User: What chemical problem does this site on the Marinobacter sp. 3'-5' exonuclease pose for a 68-residue minibinder?

Target: MNQNQFYAVRQARAWLELQPVYLDTETTSFSSSGQIINLALIDSDGQALINTLIRPTIPIPEKATAIHGIRNDDIVDAPAFSEVLINLAMLTENRIIIVYNAAFDWRMLRQSAGAHQLKSSHIKTDMVCAMRLYTQFFGEKTTLTKAAQQLGLDLPTTLHRAAADAALCREVVMAMAATPLPGEEGQ

Starting binder: NLLEEFRALGDSGIDRVLREILGIDPDELREENGNLSPDQLMEAAYEILSQQFDPIQMKVVIEEIREQ

A model of the two together, with the target as the first chain:
Amino acid sequence: MNQNQFYAVRQARAWLELQPVYLDTETTSFSSSGQIINLALIDSDGQALINTLIRPTIPIPEKATAIHGIRNDDIVDAPAFSEVLINLAMLTENRIIIVYNAAFDWRMLRQSAGAHQLKSSHIKTDMVCAMRLYTQFFGEKTTLTKAAQQLGLDLPTTLHRAAADAALCREVVMAMAATPLPGEEGQ
Amino acid sequence: NLLEEFRALGDSGIDRVLREILGIDPDELREENGNLSPDQLMEAAYEILSQQFDPIQMKVVIEEIREQ
């Protein structure tokens, strides 16, 4: 075990001791005009605290549907972003939020708030990045799906849905934390 | 292949991927790595993108930039 992997295991364990939540989103696009249309928040025990579609202000392009399977008919009756953002803020108060690619989802949260004419001041800025930690653990940066495969984890049947991806991120962090450190007996 | 499609975006498309998709200032990336050539910048952008997006998502990114 090298020094980077040692610190990554200890950091993952430290995160888990803080009773973290796990966030993931799906969007209309990856660009600066992208809006969140699916958001999940998974509790430390793996139960969903939030698992919802979100009604965007623009149509969902077919190419986005090809990734996540979410169609315009699916979001007609979905809650507004403002309702979801309020719940997210309450449920993440005093919690560490783990995101596989924290910079991406943070940007999407800010973009969606702006598109819905909402202040982004209610969006928590201290998200921690599981992709960055996994890079220290494994030695190279990779996608969530590839990280899960490298760890021998079971992949969900539906990739690119927020709840499945947030739950998979939780599995990745737990697998890093469960890795034995030098001098630990199999207890 | 996906790399050839990415390269075909051209210098302005590569700059937009860095700024709009990856949140990276192309000028900073260029300077921090010894004043990267356009081809070196393209290769760096592709590597960073492939570390964050799977091949299906990367194809969507390329199409989004091309259509703008």

Reply: The site mixes greasy side chains (Phe30, Ile67, Phe104) with polar loops and basic residues (Lys63, Arg107). A binder must cover the former while satisfying the latter. All structures and effects here come from computation, not experiment.

User: How does the binder fare with Ile21Glu and Ser50Leu?

Reply: This mutant is predicted to be strongly deleterious, with no reliable pose. In helix 2, Ile21 rests on the target's Phe30 and Ser31, and its backbone hydrogen-bonds to Arg107. Ser50, in helix 4, only grazes target Thr143. Burying a charge against Phe30 may be costly, but neither replacement is isolated.

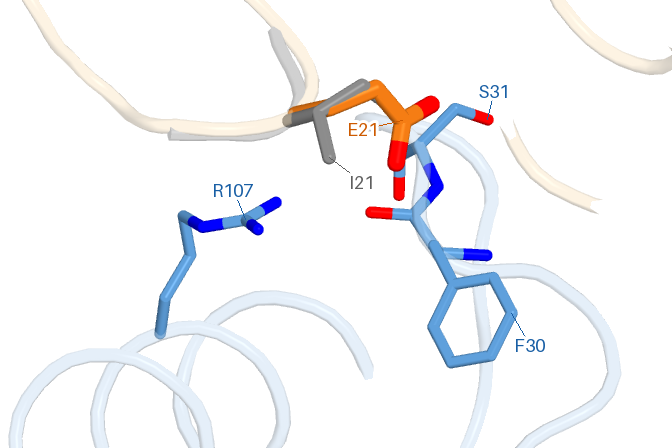
Ile21Glu overlaid on the earlier pose near Phe30, Ser31 and Arg107, with the old side chain gray, the new orange and target residues blue. Only one of the repeated predictions is pictured each time, with dashes for its possible hydrogen bonds; the description keeps to bonds found in a majority of the models.

User: What about Gln52Gly?

Reply: It comes out far behind in the prediction, and its placement is uncertain. Gln52, in helix 4, hydrogen-bonds to the target's Asn101 and lies against Met131. Glycine can do neither and may also loosen the helix.

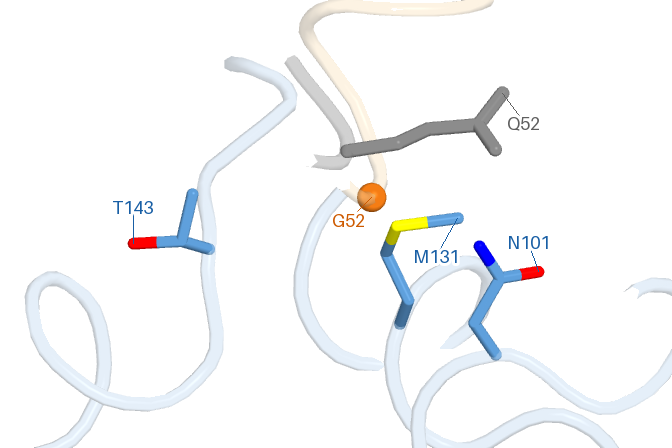
Gln52Gly with target Asn101, Met131 and Thr143.

User: And Phe53Tyr with Asp54Tyr?

Reply: The pair is far inferior by the score, without a dependable pose. In this binder loop, Phe53 contacts the target's Phe30 and Phe104, while Asp54 hydrogen-bonds to His160. An added hydroxyl or a bulky ring replacing the carboxylate could each be responsible.

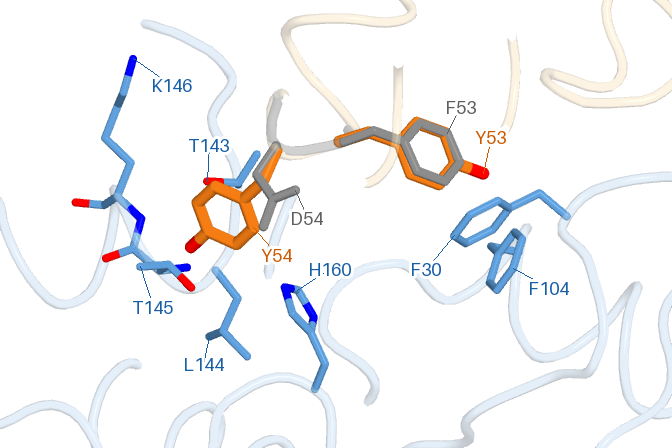
Phe53Tyr and Asp54Tyr overlaid on the earlier pose near target Phe30, Phe104 and His160.

User: What does Phe53Met do?

Reply: It is predicted to be highly deleterious, leaving the pose unresolved. Methionine is still hydrophobic, so the target's Phe30 and Phe104 probably favor the shape of a flat, unsubstituted ring.

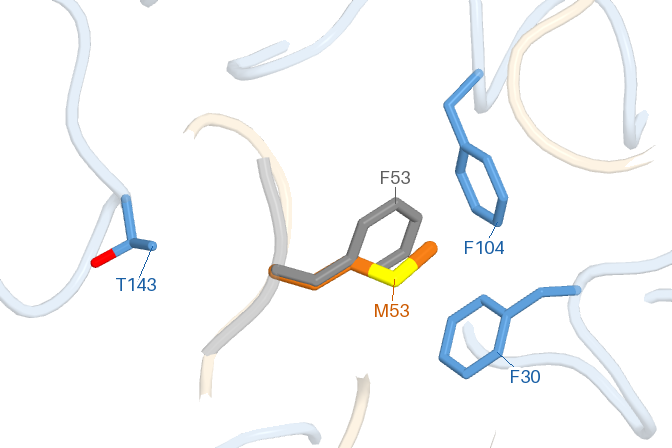
Phe53Met with target Phe30, Phe104 and Thr143.

User: How about Gln57Met with Glu63Trp?

Reply: This mutant comes out behind, with no trustworthy pose. In helix 5, Gln57 lies against the target's Phe30, Ile67 and His160, hydrogen-bonding to the histidine, while Glu63 brushes target Lys63. Losing that hydrogen bond or the negative charge could matter.

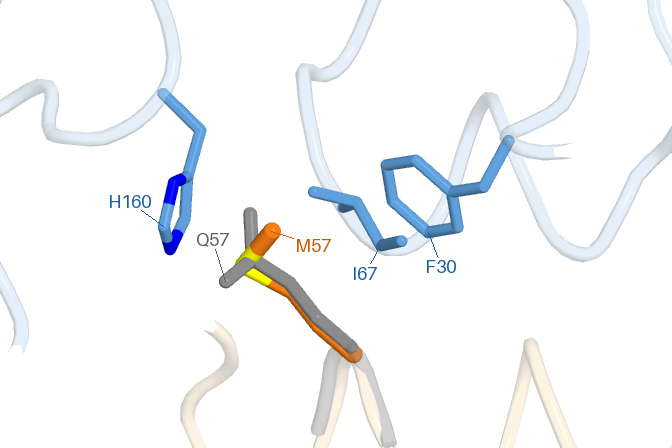
Gln57Met with target Phe30, Ile67 and His160.

User: And Asp54Asn?

Reply: It is much inferior by the score and cannot be placed confidently. Asparagine keeps the size of this loop residue, suggesting that the hydrogen bond to target His160 is best made by a charged carboxylate.

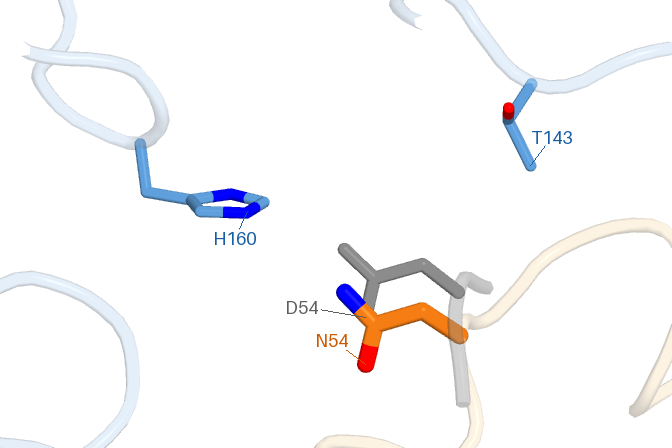
Asp54Asn with target Thr143 and His160.

User: What happens with Ser50Gln?

Reply: It is predicted to be neutral, so the starting design remains the running best. Both side chains merely skim the target's Thr143, so this helix 4 position seems peripheral.

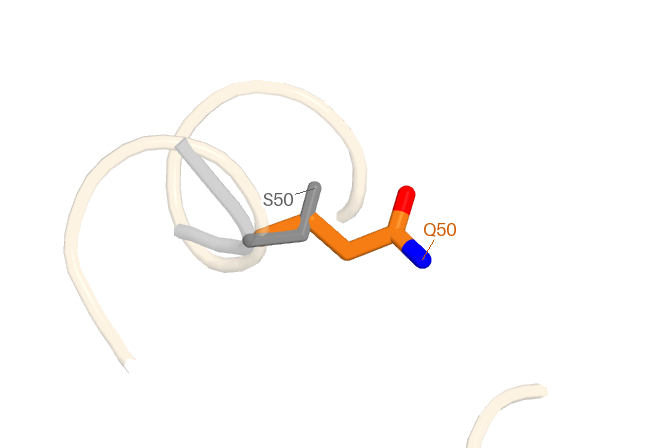
Ser50Gln, with no target residue close enough to draw.

User: And Glu63Asn?

Reply: It falls far behind in the prediction, with no clear pose. Both replacements at binder position 63 remove a negative charge near the target's Lys63, which may matter, but so light a contact does not explain the size of this drop.

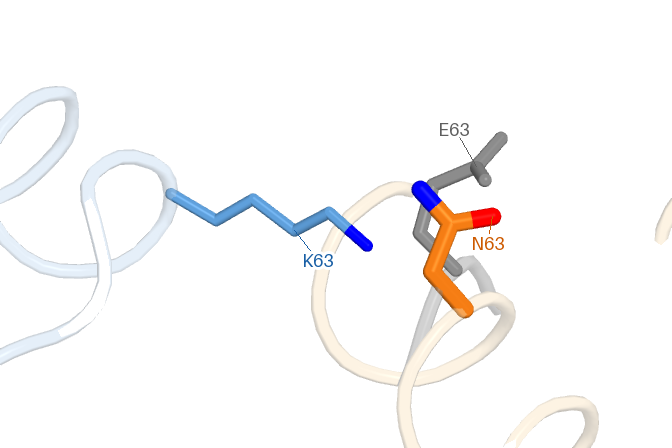
Glu63Asn with target Lys63.

User: What about Asp54Asn together with Gln68Arg?

Reply: The combination is predicted to be strongly deleterious, and its pose is doubtful. Gln68, the binder's last residue, scarcely reaches target Ser31. Altering Asp54, the partner of target His160, already causes a large drop alone, so little can be inferred about the arginine.

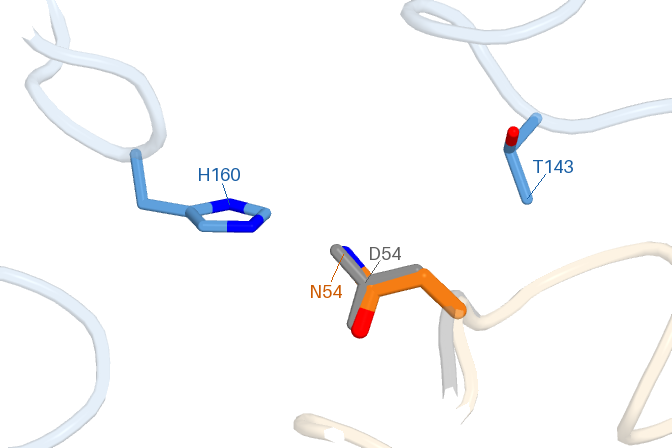
Asp54Asn overlaid on the earlier pose near target Thr143 and His160.

User: How does Ile56Leu fare?

Reply: It is superior by the score and becomes the running best. In helix 5, isoleucine hardly reaches the target's Ile67, whereas leucine settles against it. Branching farther from the backbone probably gives a better hydrophobic fit.

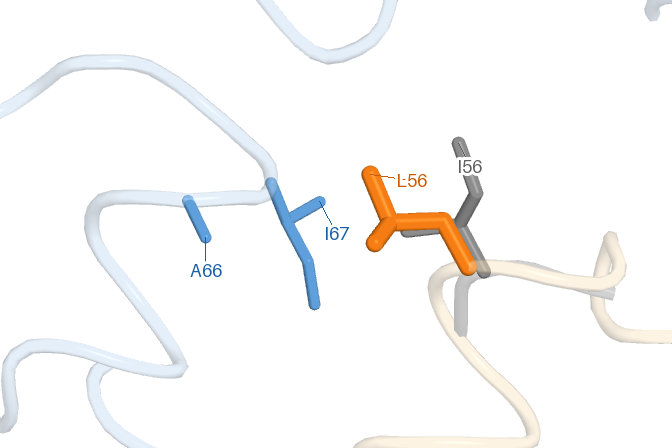
Ile56Leu with target Ala66 and Ile67.

User: And Gly23Gln?

Reply: It is predicted to be beneficial and is carried forward with Leu56. The glycine, in a binder loop, has no lasting target contact. Glutamine lies against target Arg107, plausibly adding contact surface while staying polar enough for a charged neighbor.

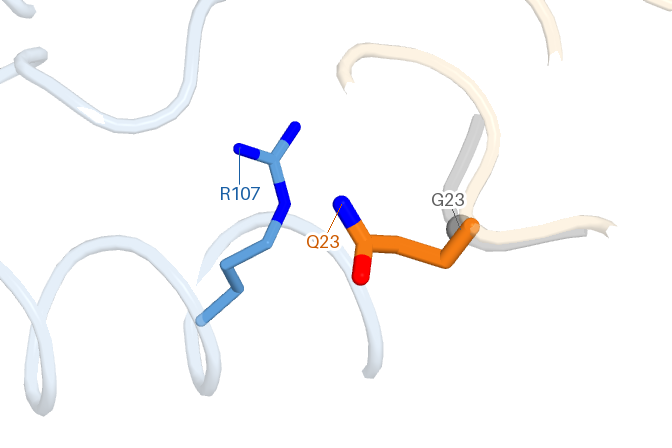
Gly23Gln with target Arg107.

User: What about Val61Met with Glu67Leu?

Reply: This mutant is inferior by the score and is not kept. In helix 5, methionine touches the target's Phe30 as valine does, but leucine forfeits Glu67's salt bridge to target Lys63. Binder Glu64 gains hydrogen bonds to Ser29 and Ser31, while Ile21 loses contact with Ser31. The missing salt bridge is a plausible cause, though methionine may contribute.

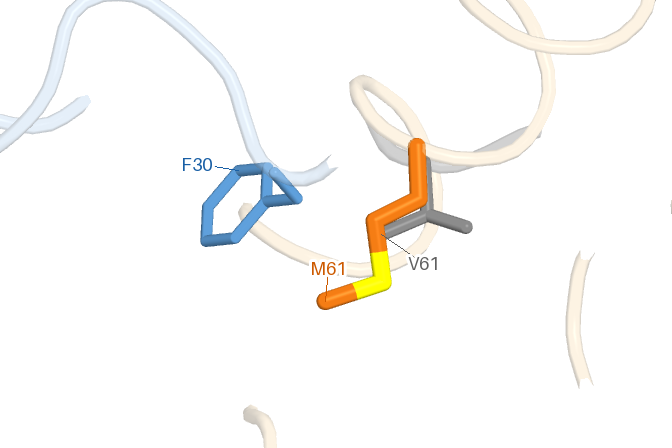
Val61Met with target Phe30.

User: And Glu20Asp with Val61Ile?

Reply: Together they come out ahead, and both enter the running best. By this stage Glu20, in helix 2, only skims the target's Phe30, Ser31 and Arg107. The shorter aspartate nestles against Ser31 and hydrogen-bonds to the backbone and side chain of Ser32. Ile61 stays on Phe30.

Elsewhere, binder Gln57 regains its hydrogen bond to His160, while Gln52, Val60 and Glu64 lose packing against Met131, Phe30 and Ser29, respectively. The new hydrogen bonds may outweigh those losses, but neither replacement can be credited alone.

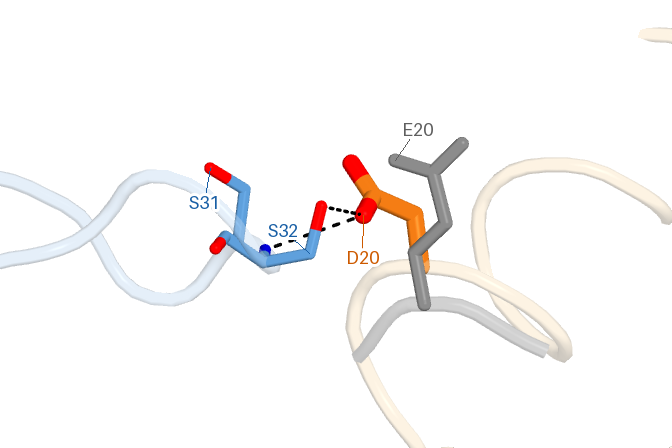
Glu20Asp with target Ser31 and Ser32.

User: What does Glu31Arg do?

Reply: It comes out level in the prediction and is not adopted. Neither residue at this helix 3 position keeps contact with the target, which probably explains why reversing the charge matters so little.

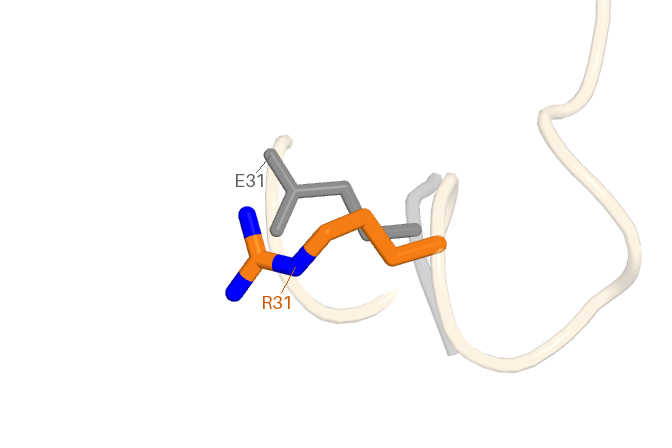
Glu31Arg, with no target residue close enough to draw.

User: And Asp20Glu with Ile61Met?

Reply: This mutant is predicted to be strongly deleterious, so the running best stands. Glu20 gives up the contacts with the target's Ser31 and Ser32, making a backbone hydrogen bond to Arg107 instead. Met61 still touches Phe30. Binder Glu64 gains packing on Ser29 and Lys63, but Ile21 leaves Ser31 and Gln57 loses its hydrogen bond to His160. Glutamate may be too long for the serine loop, although methionine could share the blame.

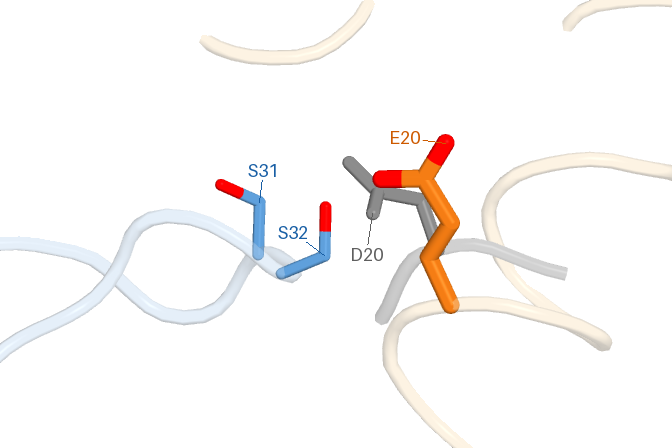
Asp20Glu with target Ser31 and Ser32.

User: Which design is best overall?

Reply: The one carrying Glu20Asp, Gly23Gln, Ile56Leu and Val61Ile. It comes out far ahead of the start, with a confidently predicted interface.

Final binder: NLLEEFRALGDSGIDRVLRDILQIDPDELREENGNLSPDQLMEAAYEILSQQFDPLQMKVIIEEIREQ

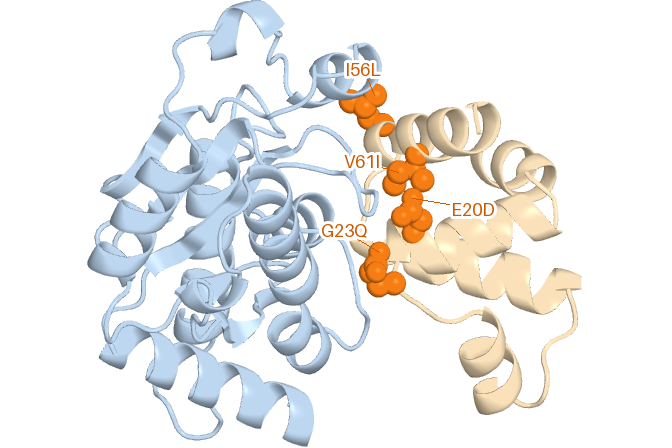
The final complex, with the target pale blue, the binder pale orange and side chains that differ from the start as orange spheres.

User: What does this target want from a binder?

Reply: The predictions favor a well-fitted hydrophobic center: binder Phe53 against the target's Phe30 and Phe104, Ile21 and Ile61 on Phe30, and Leu56 and Val60 on Ile67.

Around it, they favor polar partners: Asp54 and Gln57 for target His160, Gln52 for Asn101, Gln23 against Arg107, and Glu63 and Glu67 near Lys63. Asp20 appears to suit Ser32, though its benefit is seen only alongside Ile61. Backbone hydrogen bonds from binder Ile21 to Arg107 and Gln51 to Thr143 complete the modelled interface.

They argue against trading Phe53's ring for a flexible chain, reducing Gln52 to glycine, or neutralizing Asp54 or Glu63. Glutamate at 21, methionine at 57 or 61, and leucine at 67 also look unfavorable, although each appears only in paired replacements.